# Substitutions in a nanobody designed against TsaE

The target was the tRNA threonylcarbamoyladenosine biosynthesis protein TsaE from an unclassified member of the Parcubacteria group. All structures and binding effects described here were computed rather than measured.

Target sequence: MVKHRIFKVIGARDMNRVAKWIMGYVHSGLRSRATVLALKGDLGTGKTTFVKALSNVCRAQSRAVSPSFVLLRTYKSADNTKIHHIDAWRISSRDMGYLGFDAIVQDPRAIVCVEWADRVKSVMPRRTIWMNFQHISINERKVTVKFFV

Starting nanobody (VHH, 124 residues, numbered sequentially): QVQLQESGGGLVQAGGSLRLSCTVSGRTESLLIKGWFRQAAGKGREFVAAMIWRSGNTYHTDSVKGRFTISKDSAKNTMYLQMNSLKPEDTAVYYCAHEGLTSSSNGYTITVNWGQGTQVTVSS

In silico complex, binder last:
């Protein structure tokens, strides 16, 4: 069953509220696979701000544990959660596989954030959580989360 | 131990060309992505170019697109960076890096290895 949750986000710091909700959802169930978040929205709508908020909520290390070839960053948190941030702007669905995406999405301790996931829809897991970031005004964003129960 | 060895750096006049090489030895891990970073004096290390090793698909930072070409020789386990139309702002230490993924009972580990760097100096 698919459900939607809508957040009215005022200012960049308020993105922490969205990240906390995501982590509550992640922890509320027994997971056999990674939680995959597809981040949609135009530049400047808060996608990167959300990933930073998520890593802060998880108390992840501020420095990535991999060098980031601009395509993939990995952060490790104190509770052994891994946060992978993938920018799919310039990569194909086949290259997602060659980057190890299949192994990453099998890890129940991983949260995988994919920006520009529309470009790689064919490899996104069926139960991917789609997050749509929309500009409303100079200090307001709307974040719509589509998730499964 | 995995080792990366760069070569081909040097001094060249603006508008000139250089070809950098990176050879990997001692490695048994699955190679995901291999590429080049550079570090100018007083700056942080920045991305230059990368290749998804198995597909050969390449990615470049905007400032070098059209001027630098990354390629490989799989038989020699060697990656190249052809640098054309060099500018003084390309002056930096260039580092080769590779990222591998190793599966384990607890999931996976991403490992990163760096070369020692090779100096590229572009004079006016």
């Amino acid at each position: 069953m698919v459900k939607h949750r809508i957040f009215k986000v005022i200012g960049a710091r308020d993105m922490n509220r969205v990240a906390k909700w995501i982590m509550g959802y992640v922890h509320s169930g027994l997971r056999s696979r990674a939680t995959v978040l597809a981040l949609k929205g135009d530049l400047g709508t808060g996608k990167t701000t959300f990933v930073k908020a998520l890593s802060n909520v998880c108390r992840a290390q501020s420095r990535a544990v991999s060098p980031s070839f601009v395509l993939l960053r990995t952060y490790k948190s104190a509770d052994n959660t891994k946060i992978h941030h993938i920018d799919a702007w310039r990569i194909s669905s086949r290259d997602m596989g060659y980057l190890g995406f299949d192994a990453i999405v099998q890890d129940p301790r991983a949260i995988v954030c994919v920006e520009w996931a529309d470009r790689v829809k064919s490899v996104m897991p069926r139960r991917t959580i789609w997050m749509n970031f929309q500009h409303i005004s100079i200090n307001e964003r709307k974040v719509t989360v589509k998730f499964f129960v | 131990q995995v080792q990366l060895q760069e070569s081909g750096g040097g001094l060249v006049q603006a508008g000139g060309s250089l070809r950098l090489s990176c050879t990997v030895s001692g490695r048994t891990e699955s190679l995901l992505i291999k590429g080049w970073f550079r570090q100018a004096a007083g700056k942080g290390r920045e991305f230059v170019a990368a290749m998804i090793w198995r597909s050969g698909n390449t990615y470049h930072t905007d400032s070098v697109k059209g001027r630098f070409t990354i390629s490989k020789d799989s038989a020699k386990n060697t990656m190249y960076l052809q640098m054309n139309s060099l500018k003084p702002e390309d002056t930096a230490v260039y580092y080769c890096a590779h990222e591998g993924l190793t599966s384990s009972s607890n999931g996976y580990t991403i490992t990163v290895n760096w070369g020692q760097g090779t100096q590229v100096t572009v004079s006016s």

The site comprised a target loop spanning S66 to L71, a helical patch including D95, Y98 and L99, and strand residues such as K82 and H84. Each step was compared with the parent, the best design up to that point. Substituted residues always belong to the nanobody.

## 1. S55M and V112H

In CDR2, S55 hydrogen-bonded to target D95 and touched Y98, while V112 in CDR3 rested against target S66 and P67. The double substitution was predicted to be severely damaging and was discarded. No reliable binding pose emerged. Losing the serine hydroxyl or crowding the target loop with histidine could each have been responsible.

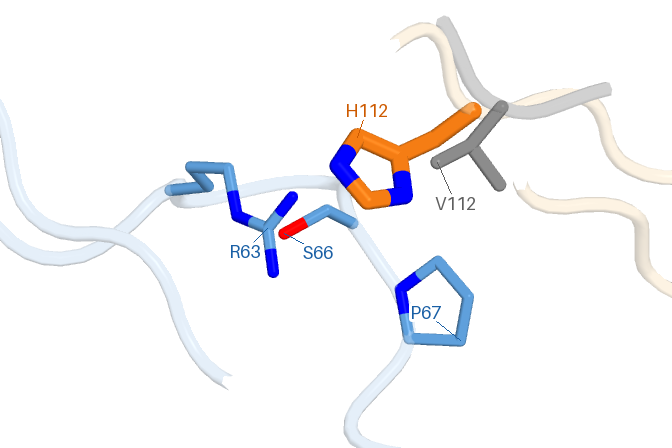
V112H near target R63, S66 and P67, with the old side chain gray, the new one orange and target residues blue. Here and below, any dashes link polar atoms that lie close in one sampled model; the text counts only contacts that most of the models share.

## 2. K34Y and S55K

K34 in CDR1 only grazed target F69, and S55 contacted target D95 and Y98. The modelled interaction became far weaker, so the parent was kept. The variant could not be placed with confidence. Lysine might in principle pair with D95, but a short hydroxyl may fit there better; the bulky tyrosine was an equally possible cause.

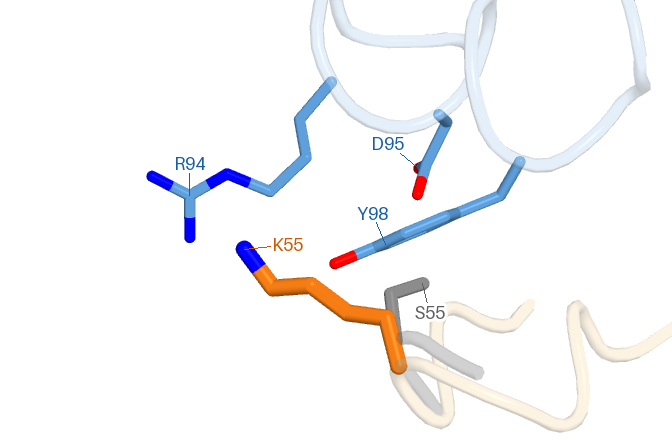
S55K, laid onto the parent's pose, with target R94, D95 and Y98.

## 3. T109D

T109 in CDR3 had no persistent contact with the target. The aspartate variant was expected to be a stronger binder and became the parent. D109 formed a salt bridge with target K82, and nanobody N57 gained a hydrogen bond to the backbone of target R90. Placing a carboxylate within reach of a lysine probably explained the benefit.

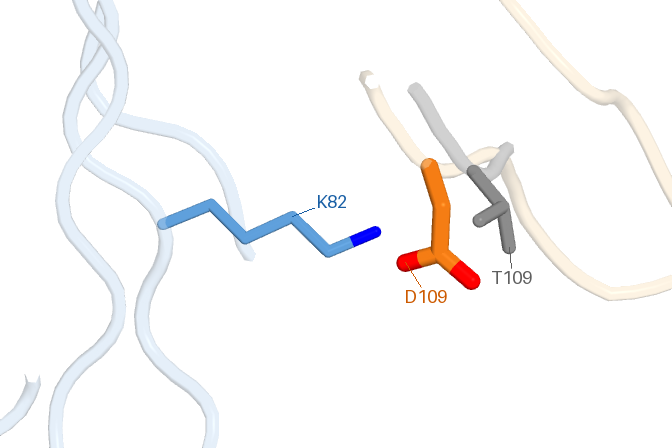
T109D beside target K82.

## 4. G35N and I52M

G35 in CDR1 lay at the fringe of target F69, and I52 in CDR2 sat against target L71, D95 and L99. This variant was predicted to bind more weakly and was dropped. Its pose was too uncertain to assign contacts. Asparagine may have crowded F69, or flexible methionine may have filled the isoleucine's space less well.

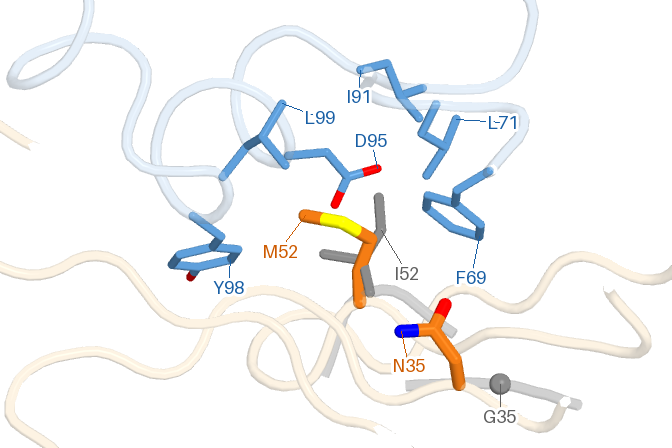
I52M and G35N with target F69, L71, I91, D95, Y98 and L99.

## 5. I33L and D109E

I33 in CDR1 contacted target F69 and L99, and D109 paired with target K82. Both substitutions together were predicted to be tolerated, without gain, and the parent stood. L33 and E109 preserved those contacts, consistent with their similar chemistry. Elsewhere, nanobody I52 reached target Y98, while nanobody K65 approached the like-charged target R90.

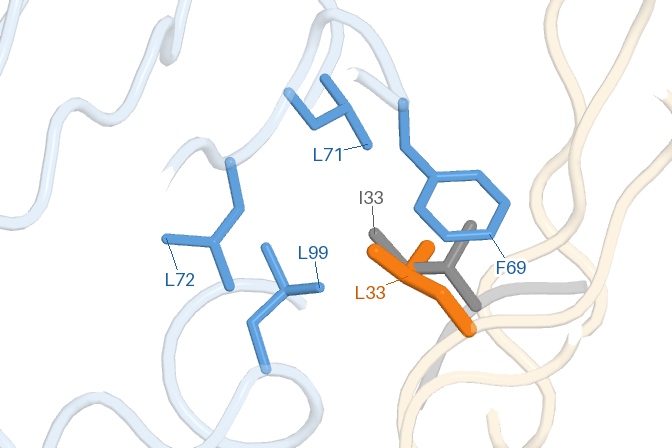
I33L with target F69, L71, L72 and L99.

## 6. Y59G and Y108K

Y59 in CDR2 hydrogen-bonded to the backbone of target F69 and lay against F69, L71 and R90. Y108 in CDR3 contacted target K82, H84, I104 and D107, hydrogen-bonding to H84 and, through its backbone, to K82. The variant was expected to be a much weaker binder and was rejected. No dependable pose remained, probably because two broad aromatic contacts were removed at once.

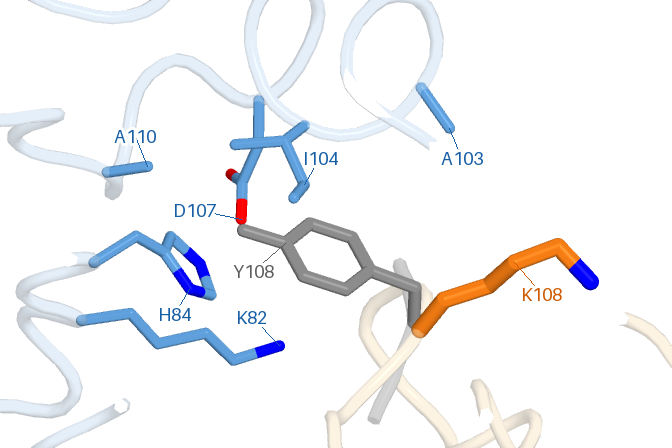
Y108K, laid onto the parent's pose, with target K82, H84, A103, I104, D107 and A110.

## 7. N106S

The backbone of N106 in CDR3 hydrogen-bonded to target R109. Predicted binding was essentially unchanged, and the serine was not adopted. S106 made no lasting target contact; nanobody N57 also lost its bond to target R90, and nanobody Y59 its packing against target F69. These contacts apparently contributed little in this setting.

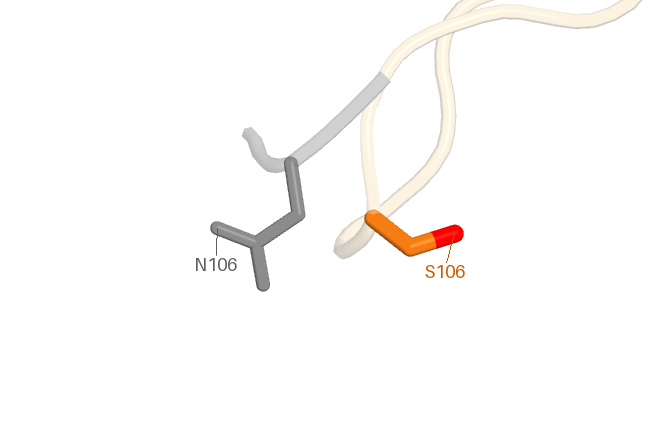
N106S, with no target residue close enough to be drawn.

## 8. N57R and E99L

N57 in CDR2 hydrogen-bonded to target D95 and the R90 backbone, while E99 in CDR3 lay against target F69. The modelled interaction grew stronger, and both substitutions were carried forward. R57 formed a salt bridge with D95 and contacted target I91, and L99 stayed against F69. Charge pairing and a nonpolar neighbour for the phenyl ring were both plausible benefits, but neither was isolated.

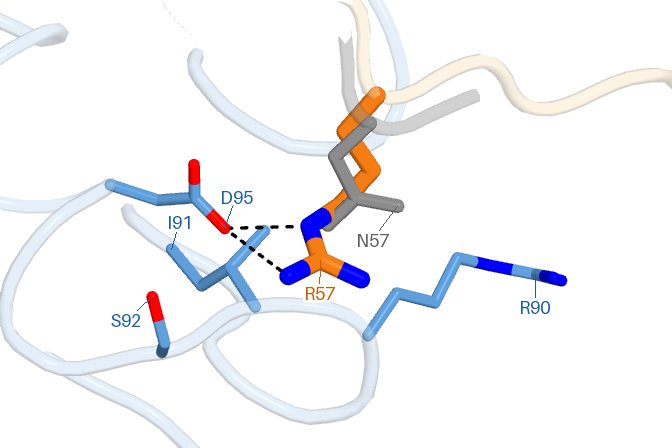
N57R with target R90, I91, S92 and D95.

## 9. I52L and R57F

I52 contacted target L71, D95 and L99; R57 touched target I91 and paired with D95. The pair of substitutions was predicted to be neutral, leaving the parent in place. L52 exchanged L71 for target Y98, F57 lay against target R90 and I91, and nanobody I110 reached target H84. The added packing may have offset the lost salt bridge.

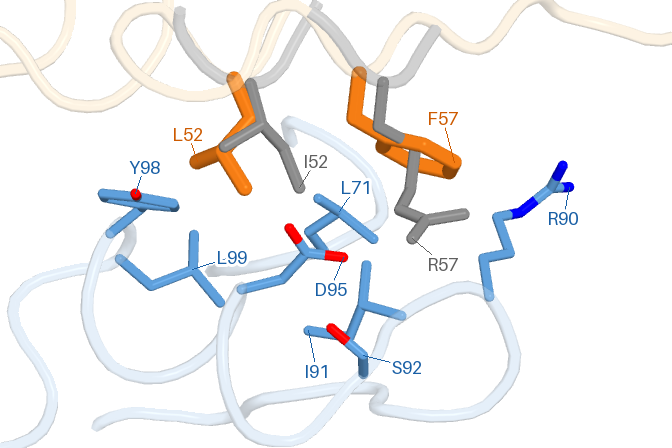
I52L and R57F with target L71, R90, I91, S92, D95, Y98 and L99.

## 10. R54G and S104T

R54 in CDR2 leaned on target Y98, whereas S104 in CDR3 had no regular partner. The variant was predicted to bind more tightly and replaced the parent. G54 scarcely reached Y98, T104 remained unengaged, and nanobody I110 gained contact with target H84. The contacts did not clearly explain the improvement, although altered loop conformations may have contributed.

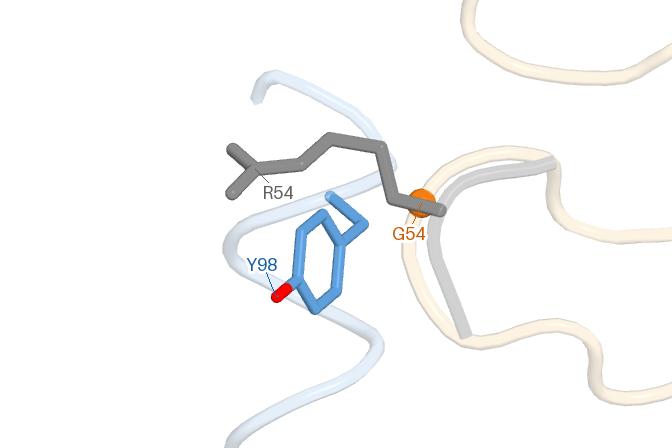
R54G beside target Y98.

## 11. L32M

L32 in CDR1 rested against target L99. Methionine was predicted to be tolerated but offered no advantage, so leucine was retained. M32 made the same contact, as might be expected of a nonpolar side chain of similar size.

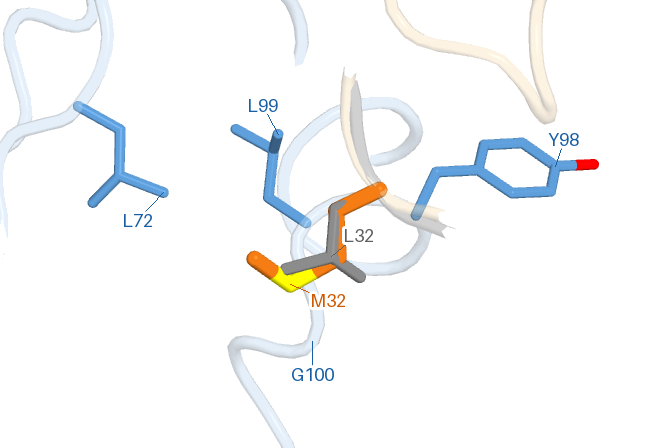
L32M with target L72, Y98, L99 and G100.

## 12. G54D and Y108L

G54 brushed target Y98, and Y108 spanned target K82, H84, I104 and D107. The modelled interaction weakened sharply, and the variant was set aside. D54 contacted Y98. L108 kept the backbone bond to K82 but otherwise touched only target A103, losing the H84 hydrogen bond. Nanobody Y59 also shifted from target F69 and V70 to I91. Loss of the tyrosine was a likely cause, though an acid near target D95 may also have been unfavorable.

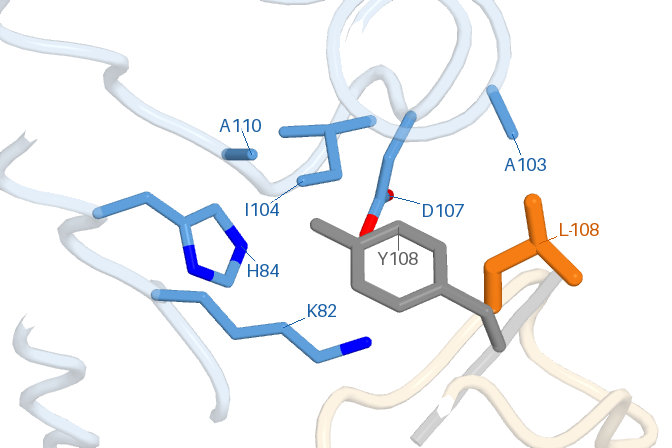
Y108L with target K82, H84, A103, I104, D107 and A110.

## 13. L32F

The parent's L32 contacted target L99. With phenylalanine there, the nanobody was expected to be a weaker binder, and leucine stayed. F32 touched both target L99 and G100. Since methionine had been accommodated, the rigid, larger ring probably fitted poorly despite its additional contact.

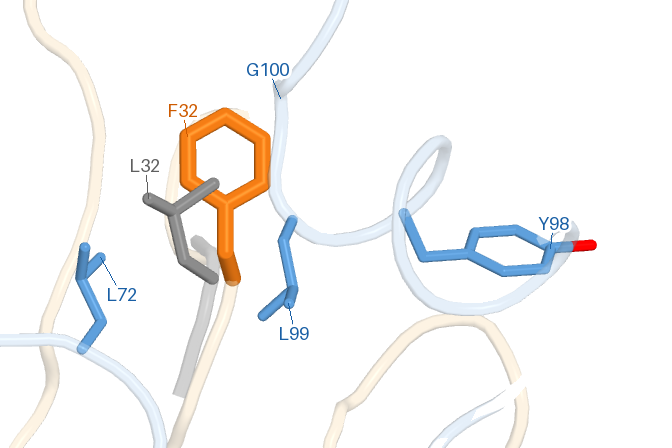
L32F with target L72, Y98, L99 and G100.

## 14. L32A and L101I

L32 sat against target L99, and L101 in CDR3 skimmed target G100, A103 and I104. The combination was predicted to be damaging and was not kept. A32 lost L99 and only grazed target Y98, while I101 remained peripheral. Nanobody L31, I33 and A50 gained contacts with target Y98, L72 and F69, respectively, and nanobody Y59 lost target V70. Alanine was plausibly too short, although L101I may have contributed.

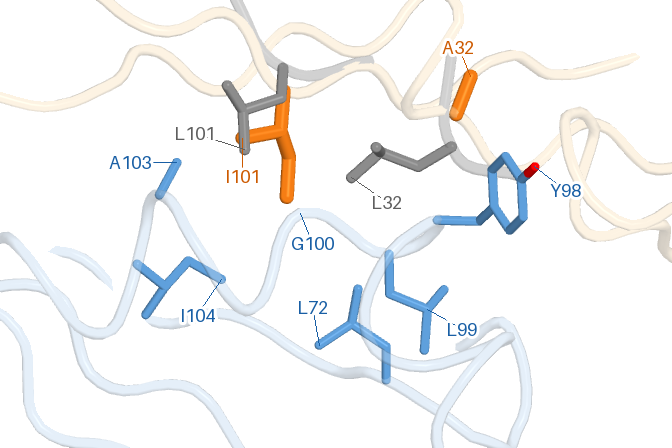
L32A and L101I with target L72, Y98, L99, G100, A103 and I104.

## 15. K34A and N106S

Neither K34 nor N106 held a stable target contact in this parent. Together, the substitutions were predicted to be advantageous, and both were adopted. A34 remained out of contact, while the S106 backbone hydrogen-bonded to target R109. N106S alone had been neutral in an earlier parent, so the gain may have reflected removal of the lysine, the changed background, or both.

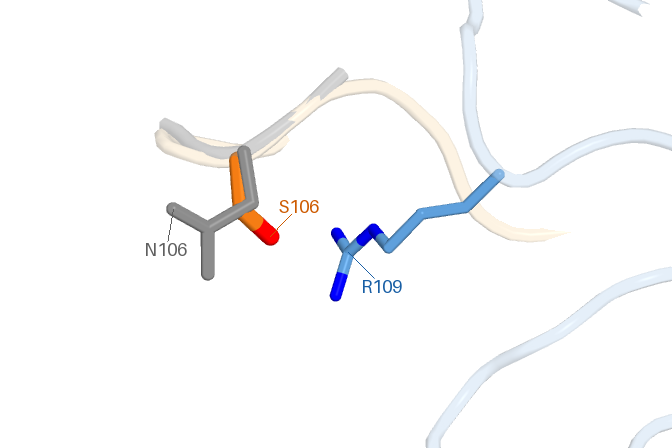
N106S beside target R109.

## Best design and preferences of the site

The design from step 15 was the best overall, carrying K34A, R54G, N57R, E99L, S104T, N106S and T109D. It was predicted to bind far more tightly than the starting nanobody, with a confidently modelled interface.

Final sequence: QVQLQESGGGLVQAGGSLRLSCTVSGRTESLLIAGWFRQAAGKGREFVAAMIWGSGRTYHTDSVKGRFTISKDSAKNTMYLQMNSLKPEDTAVYYCAHLGLTSTSSGYDITVNWGQGTQVTVSS

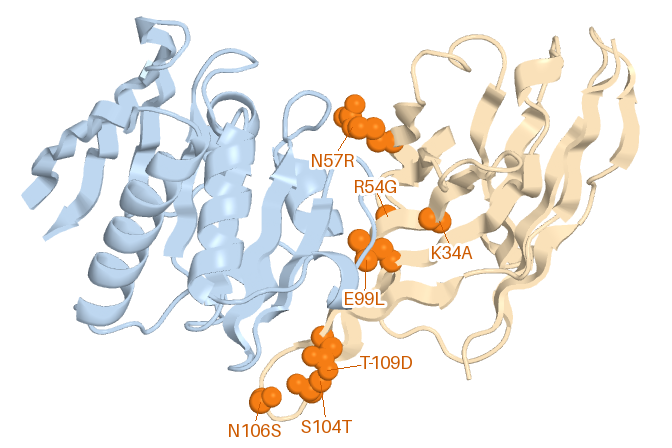
The final complex, with the target pale blue, the nanobody pale orange and side chains differing from the start as orange spheres.

The predictions favored a nonpolar surface around target F69, supplied by nanobody I33, F37, F47, Y59, A97 and L99, with nanobody V112 and W114 covering target P67. Against target L99, they favored a medium-sized nonpolar side chain at position 32, either leucine or methionine, alongside I33 and I52. Nanobody Y108 appeared to anchor the region around target H84 through ring packing and hydrogen bonding.

Complementary polar groups completed the modelled interface. An acid at position 109 faced target lysines, initially K82 and finally K76. Nanobody S55 and R57 engaged target D95, although phenylalanine at 57 was tolerated alongside I52L.

The predictions disfavored phenylalanine at position 32. With less certainty, because these substitutions came in pairs, they also argued against alanine at 32, long side chains at 55, enlarging G35 or V112, and replacing Y59 or Y108.